The target is the acyl carrier protein from Bacillaceae.

Target sequence: MNKNIKQKIDEILQEVFEIESVDESLLSRESNATWDSLKHLEIIMAIEEEFDIRFSAIEVTEVMNASDLYKIVEKKLYM

Starting nanobody, numbered sequentially along the chain: QVQLQESGGGLVQAGDSLRLSCAASGRTFDIRAMGWFRQAPGKEREFVAASFSVELYADSVKGRFTISRNNAKNTVYLQMNSLKPEDTAVYYCVALALRYVGGIPTFGFDTYWGQGTQVTVSS

In silico complex, binder last:
């Protein structure tokens, strides 16, 4: 995985959630109540803006954690 | 900096349709997403639908509700078909606008809410 992509995504997540570090396995919609629908929209839009990409509706609904974001963004940048 | 005005709520029977509207005014050029949340008495506010680069729906409303936008009027609509008593709630319009700090855009968003419009679905 590209470290620059992960670092930029982590910075977005750190700002949105006001945390110092991202734990990929624990920062998830299921385990983190603060990752509500509004935060989800903010995260997706911030990533779209940062990387100049667009998520499909399916991709938006399939994102459940930070690891999903890394994978989808890397795939879209290298398609 | 953004004001939102909802309209179209009311009392209807199960199976009926309603169309909600929400007009944005103020600094509307910064708006990147508009959508709808709802809150039933004693419950947390929950997502219904949003329109930004795509249209998203809560599972409970897919196939029954349709979000659309008229960008020239800065207005978002929610067409609600096949209404159920469970859809009874105050429906809030939301807008997410780019946040600026010192005139420089951030990757954050400011959230603006309307006052809400009541939808009541009787059985």
């Amino acid at each position: 995985m590209n470290k620059n992509i992960k670092q930029k995504i982590d910075e977005i997540l750190q700002e949105v959630f006001e945390i110092e570090s991202v734990d990929e396995s624990l920062l998830s919609r299921e385990s983190n109540a603060t990752w509500d629908s509004l935060k989800h929209l903010e995260i997706i839009m911030a990533i779209e803006e940062e990387f100049d990409i667009r998520f499909s509706a399916i991709e938006v609904t399939e994102v459940m954690n930070a690891s999903d974001l890394y994978k989808i963004v890397e795939k879209k940048l290298y398609m | 900096q953004v004001q939102l005005q909802e309209s179209g709520g009311g009392l209807v029977q199960a199976g009926d349709s309603l169309r909600l509207s929400c007009a944005a005014s103020g600094r509307t050029f910064d708006i990147r997403a508009m959508g709808w949340f709802r809150q039933a008495p004693g419950k947390e506010r929950e997502f219904v639908a949003a329109s930004f680069s795509v249209e998203l729906y809560a599972d409970s409303v897919k196939g029954r509700f349709t979000i659309s936008r008229n960008n020239a009027k800065n207005t978002v609509y929610l067409q609600m078909n096949s209404l159920k008593p469970e859809d009874t709630a105050v429906y809030y319009c939301v807008a997410l606008a780019l946040r600026y700090v010192g005139g420089i855009p951030t990757f954050g968003f400011d959230t603006y809410w309307g006052q809400g419009t009541q939808v009541t679905v009787s059985s």

All structures and binding effects described here are computed predictions, not measurements.

## Round 1: positions 52, 54 and 96

With F52K, V54K and L96V, the nanobody is predicted to bind much more weakly than the starting design, which serves as the baseline. Originally, its F52 lies against target L41, I44 and M45, its V54 against S56 and A57, and its L96 against M45. The variant has no reliable modelled placement. Charged lysines plausibly suit this largely nonpolar surface poorly, but no substitution can be singled out.

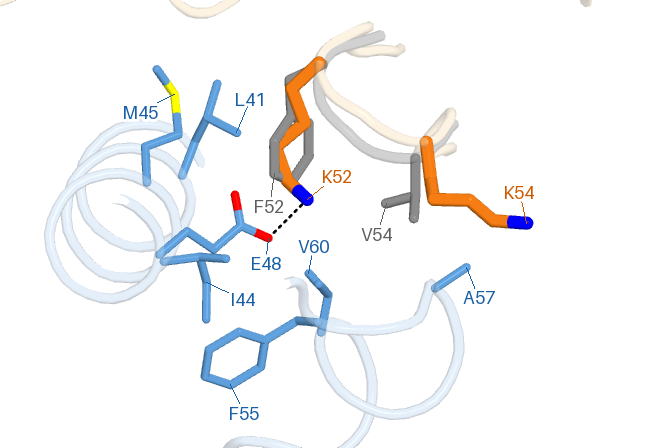
F52K and V54K near target L41, I44, M45 and A57, with old side chains gray, new ones orange and target residues blue. These views use one predicted model apiece and draw its polar contacts as dashes; some don't hold up in repeat predictions, and the text doesn't count them.

## Round 2: positions 52 and 109

F52Y with F109Q is predicted to bind more weakly. Y52 hydrogen-bonds to target E48 and keeps M45 but leaves L41 and I44, while Q109 keeps target E42 and M45 but loses A46. Both substitutions add polarity, and the new bond apparently does not repay the lost packing.

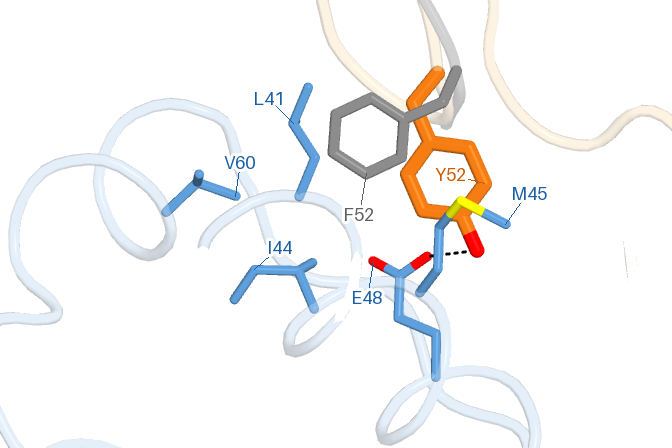
F52Y with target L41, I44, M45 and E48.

## Round 3: positions 96 and 107

Combining L96R and F107L gives much weaker predicted binding. In the baseline, L96 touches target M45, and F107 rests against target E11, I12 and E15. No dependable complex emerges for the variant, so there are no new contacts to explain the result.

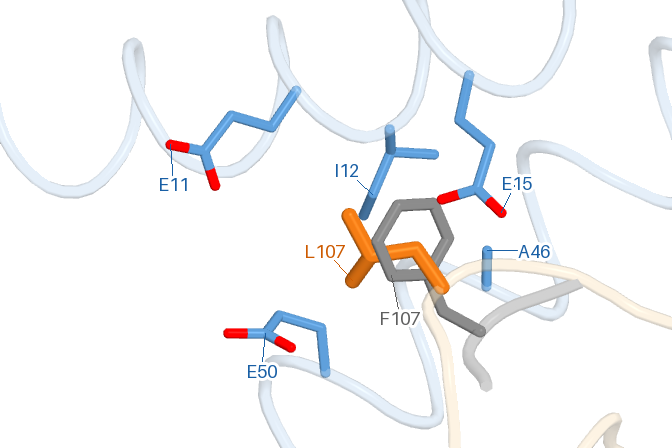
F107L with target E11, I12 and E15.

## Round 4: positions 50 and 52

The A50G and F52Y variant is expected to bind much more weakly. Glycine removes the methyl group that touches target L41. This time Y52 retains target L41, I44 and M45, but the nanobody's S53 loses its hydrogen bond to E48, and its V54 leaves S56. The CDR2 loop may be seated less well, through either substitution or both.

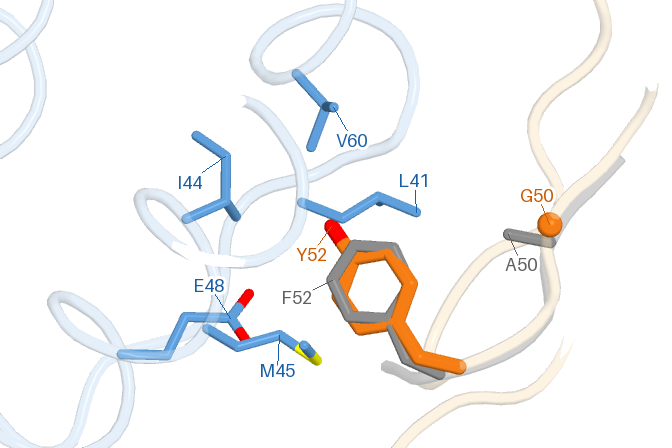
F52Y and A50G with target L41, I44, M45 and E48.

## Round 5: positions 53 and 109

S53E plus F109Y is predicted to bind more weakly. E53 forms a salt bridge with target R54, but gives up serine's hydrogen bond and sits against the like-charged target E48. Y109 meets target E42, M45 and A46 just as phenylalanine does. Position 53 is therefore the likelier cause, though it is not isolated.

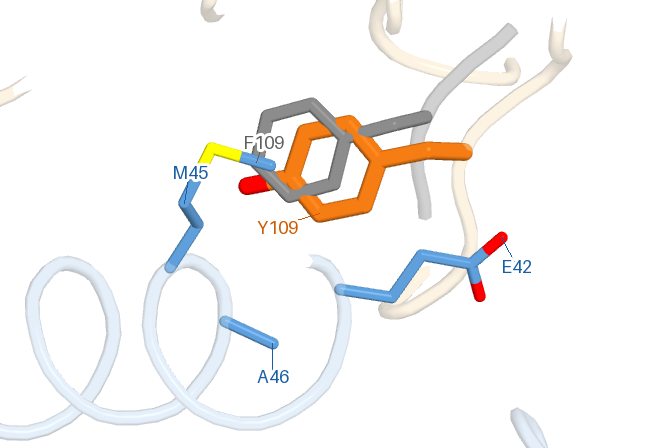
F109Y with target E42, M45 and A46.

## Round 6: positions 32 and 108

R32K together with G108K is predicted to bind more tightly and becomes the baseline. Position 32 stays peripheral: arginine grazes target M45, and lysine grazes M45 and E49. Where G108 has no consistent partner, K108 reaches target E15, and the neighboring F107 trades E15 for E50. A positive side chain plausibly suits this acidic patch, although the credit belongs to the pair.

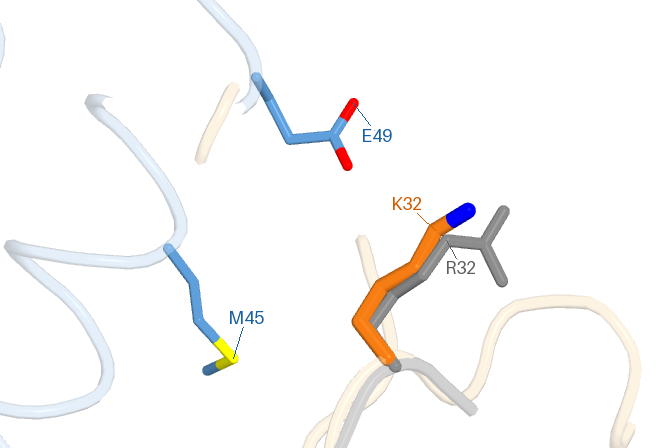
R32K with target M45 and E49.

## Round 7: position 53

On its own, S53K makes predicted binding much weaker. Serine's hydrogen bond to target E48 disappears, and the lysine only brushes E48 and R54. A positive charge might seem attractive beside a glutamate, but the target's arginine is close too. A short, neutral hydroxyl side chain appears to fit between them better than either charge.

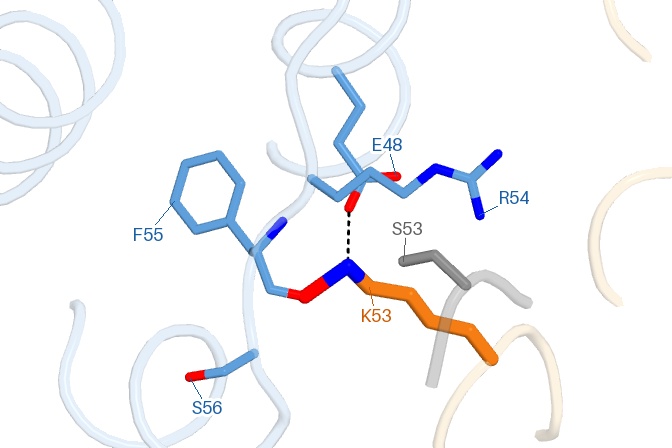
S53K with target E48 and R54.

## Round 8: positions 109 and 111

With F109L and T111F, the design is predicted to bind much more weakly. L109 keeps target E42 and M45 and adds a backbone hydrogen bond to E42, but no longer reaches A46. F111 touches target L38 as threonine does, while the nanobody's L96 loses its contact there. Reduced coverage at 109 or crowding at 111 could be responsible.

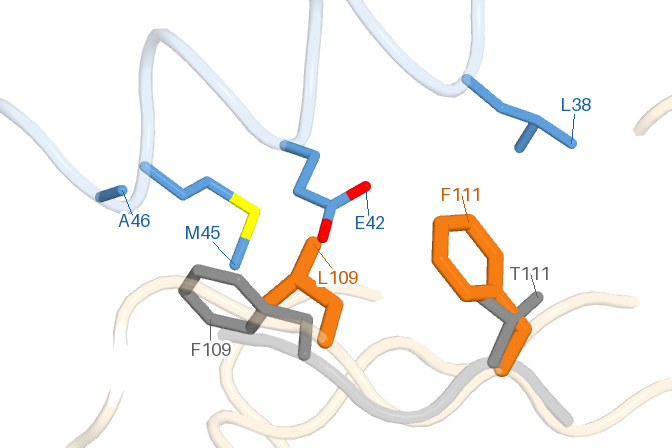
F109L and T111F with target L38, E42, M45 and A46.

## Round 9: positions 109 and 111

Pairing F109I with T111F also gives weaker predicted binding than the baseline, though the drop is smaller. I109 likewise misses target A46, and F111 spreads over L38 and E42. Elsewhere in the nanobody, F52 loses target M45 and L96 loses L38, while K108 gains a salt bridge to E15. Both rounds include T111F, so its effect cannot be separated from the loss of the ring at 109.

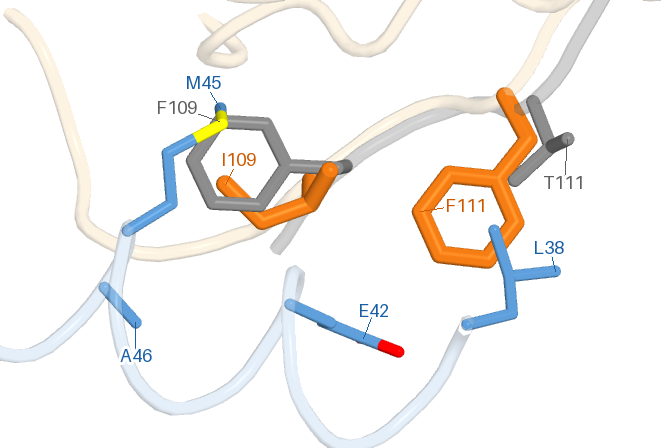
F109I and T111F with target L38, E42, M45 and A46.

## Round 10: position 52

F52H alone is predicted to bind much more weakly. Histidine keeps target M45 and hydrogen-bonds to E48, but abandons L41 and I44. This is direct evidence on position 52, and it suggests that covering the hydrophobic face of the target helix is worth more than a polar bond at its edge.

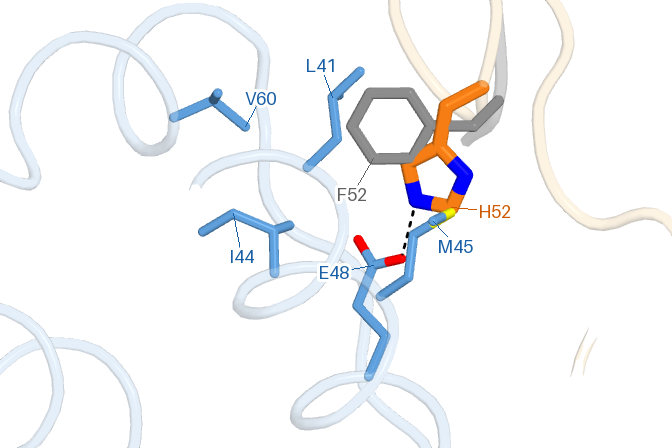
F52H with target L41, I44, M45 and E48.

## Round 11: positions 52 and 53

The combination of F52W and S53K is expected to bind more weakly. W52 contacts target L41, M45 and V60 and hydrogen-bonds to E48, but loses I44. K53 gives up serine's bond and lies near the like-charged target R54. The drop is smaller than with S53K alone, so the large ring may partly compensate.

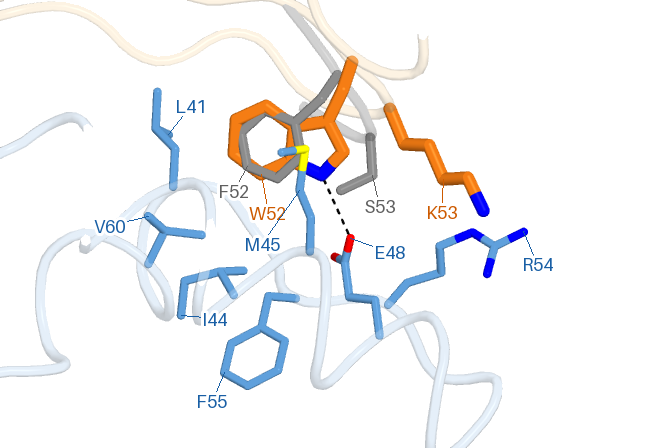
F52W and S53K with target L41, I44, M45, E48, R54 and V60.

## Round 12: positions 52, 56 and 109

F52L, L56V and F109Y together leave predicted binding about the same, and the baseline stands. L52 holds target I44 and M45 without L41, V56 holds V60 without A57, and Y109 holds E42 and M45 without A46. Meanwhile, the nanobody's F107 picks up target E15 and A46 in place of E50, and K108 forms a salt bridge to E18, perhaps offsetting the losses. In this company, a nonpolar side chain at 52 need not be aromatic.

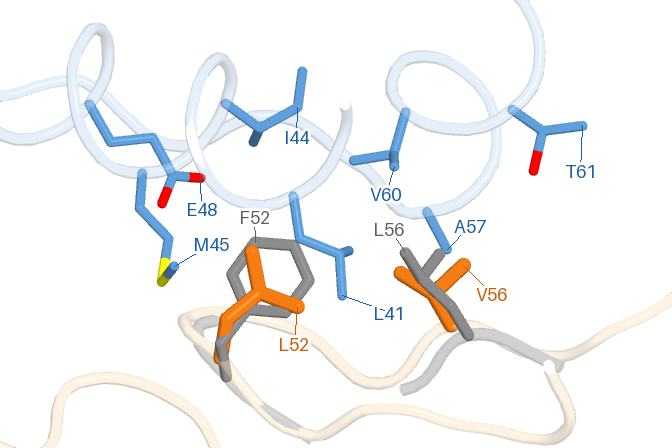
F52L and L56V with target L41, I44, M45, A57 and V60.

## Round 13: positions 53, 96 and 111

A design carrying S53K, L96Y and T111P is predicted to bind much more weakly. The nanobody shifts on the target, and K53 forms a salt bridge with target D52 and hydrogen bonds involving the backbone at E48 and R54. Y96 adds target L41 to leucine's L38 and M45, while P111 loses L38. The nanobody's F52 also comes away from L41 and I44, so the new polar contacts seem a poor exchange for the original fit.

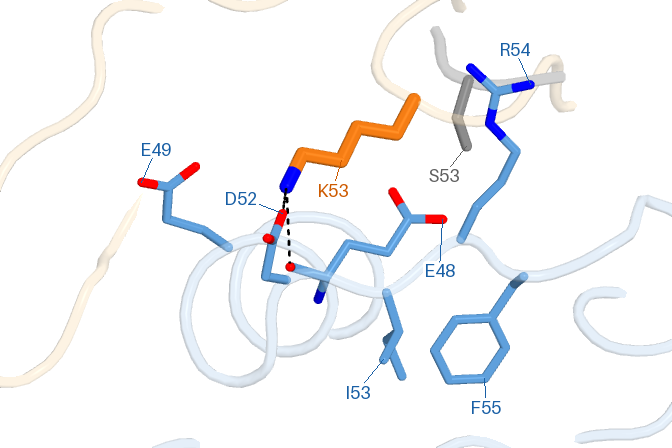
S53K with target E48, D52 and R54.

## Round 14: position 33

The single substitution A33L is predicted to bind more tightly and is carried forward. Alanine touches only target M45, whereas leucine also reaches L41, which the nanobody's A50 relinquishes. In addition, S53 now touches target R54, and K108 forms a salt bridge to E15. The longer nonpolar side chain probably fills spare room over the hydrophobic patch.

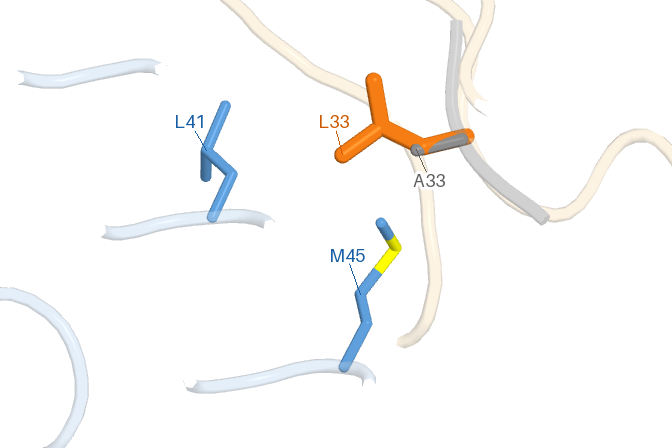
A33L with target L41 and M45.

## Round 15: position 96

L96Y leaves predicted binding essentially unchanged and is not kept. Leucine contacts target L38, E42 and M45; tyrosine keeps the latter residues and hydrogen-bonds to the L38 backbone. The site seems to accommodate a ring without benefit, which hints that the other substitutions account for the drop in round 13.

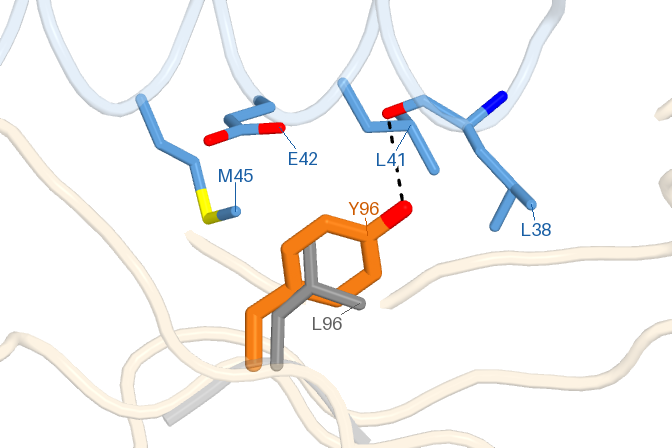
L96Y with target L38, E42 and M45.

## Round 16: positions 98, 105 and 107

With L98S, P105K and F107H, the nanobody is predicted to bind more tightly, giving a new baseline. S98, like leucine, only skims target E49. K105 forms a salt bridge to E49, where proline has no lasting contact. F107 rests against target E49 and E50, whereas H107 lies against I12 and E15 and hydrogen-bonds to E15 and E50. K108 moves its salt bridge from target E15 to E18, and F109 gains a backbone hydrogen bond to E42. Positive charges and hydrogen-bond donors plausibly complement these glutamates, but the individual contributions are unresolved.

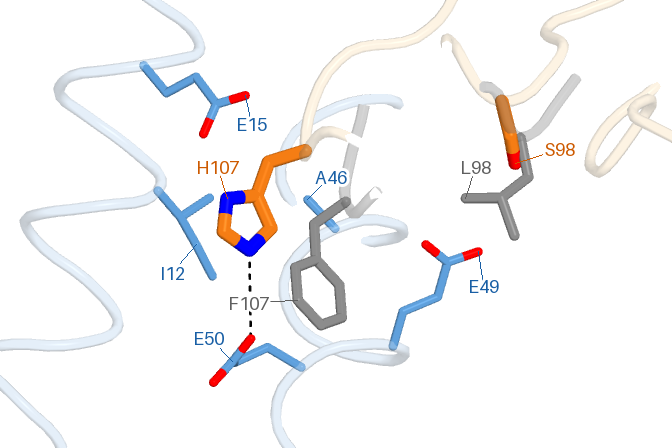
F107H and L98S with target I12, E15, E49 and E50.

## Round 17: positions 52 and 96

F52Q with L96I is predicted to bind much more weakly. Like histidine, Q52 keeps target M45 and bonds to E48 while leaving L41 and I44. I96 retains M45 and adds L38. The nanobody also loses hydrogen bonds from S53 to target E48, H107 to E50 and F109 to E42. The resemblance to F52H points toward position 52, without excluding a cost from L96I.

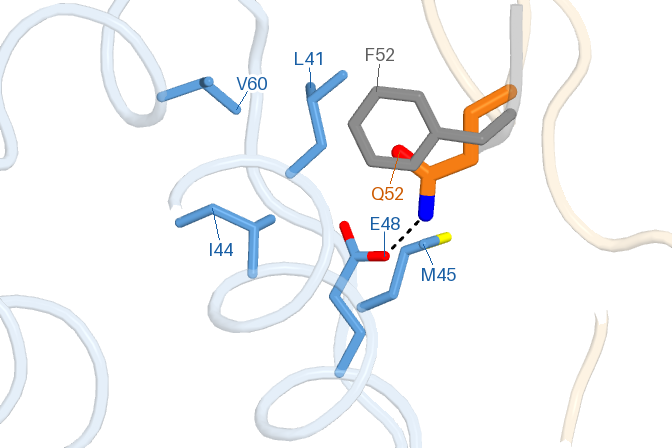
F52Q with target L41, I44, M45 and E48.

## What the target wants

The best design comes from round 16. It carries R32K, A33L, L98S, P105K, F107H and G108K, and is predicted to bind much more tightly than the starting nanobody, with a confidently modelled interface.

Final sequence: QVQLQESGGGLVQAGDSLRLSCAASGRTFDIKLMGWFRQAPGKEREFVAASFSVELYADSVKGRFTISRNNAKNTVYLQMNSLKPEDTAVYYCVALASRYVGGIKTHKFDTYWGQGTQVTVSS

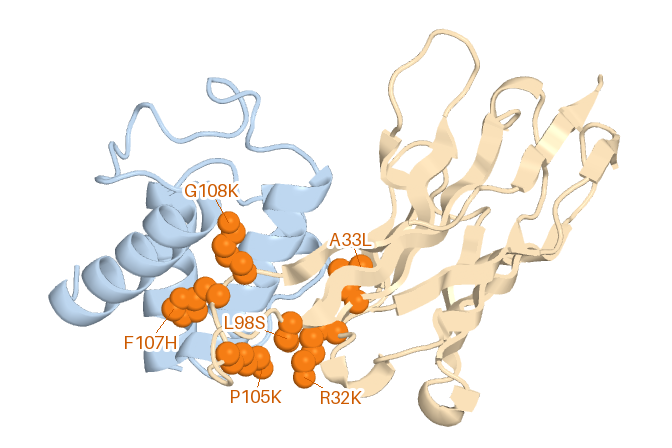
The final complex, with the target pale blue, the nanobody pale orange and side chains that differ from the start shown as orange spheres.

The predictions favor a nonpolar center over target L41, I44 and M45, supplied by nanobody F52, L33 and leucine or tyrosine at 96. An aromatic ring at 109 appears to suit target E42, M45 and A46. Around this center, nanobody V54 and L56 cover target A57 and V60, while F37, T111 and W113 meet L38.

At the rim, the predictions favor a small, neutral serine at nanobody position 53 to bond with target E48. They also favor positive or hydrogen-bonding side chains in CDR3, introduced only in combinations: K105 for target E49, H107 for E15 and E50, and K108 for E15 and E18.

They argue against polar replacements at nanobody position 52 and either charge at 53. Less certainly, they disfavor glycine at 50 and removing the ring at 109 while enlarging 111. Across these rounds, new polar contacts accompany tighter predicted binding only when the hydrophobic center stays covered.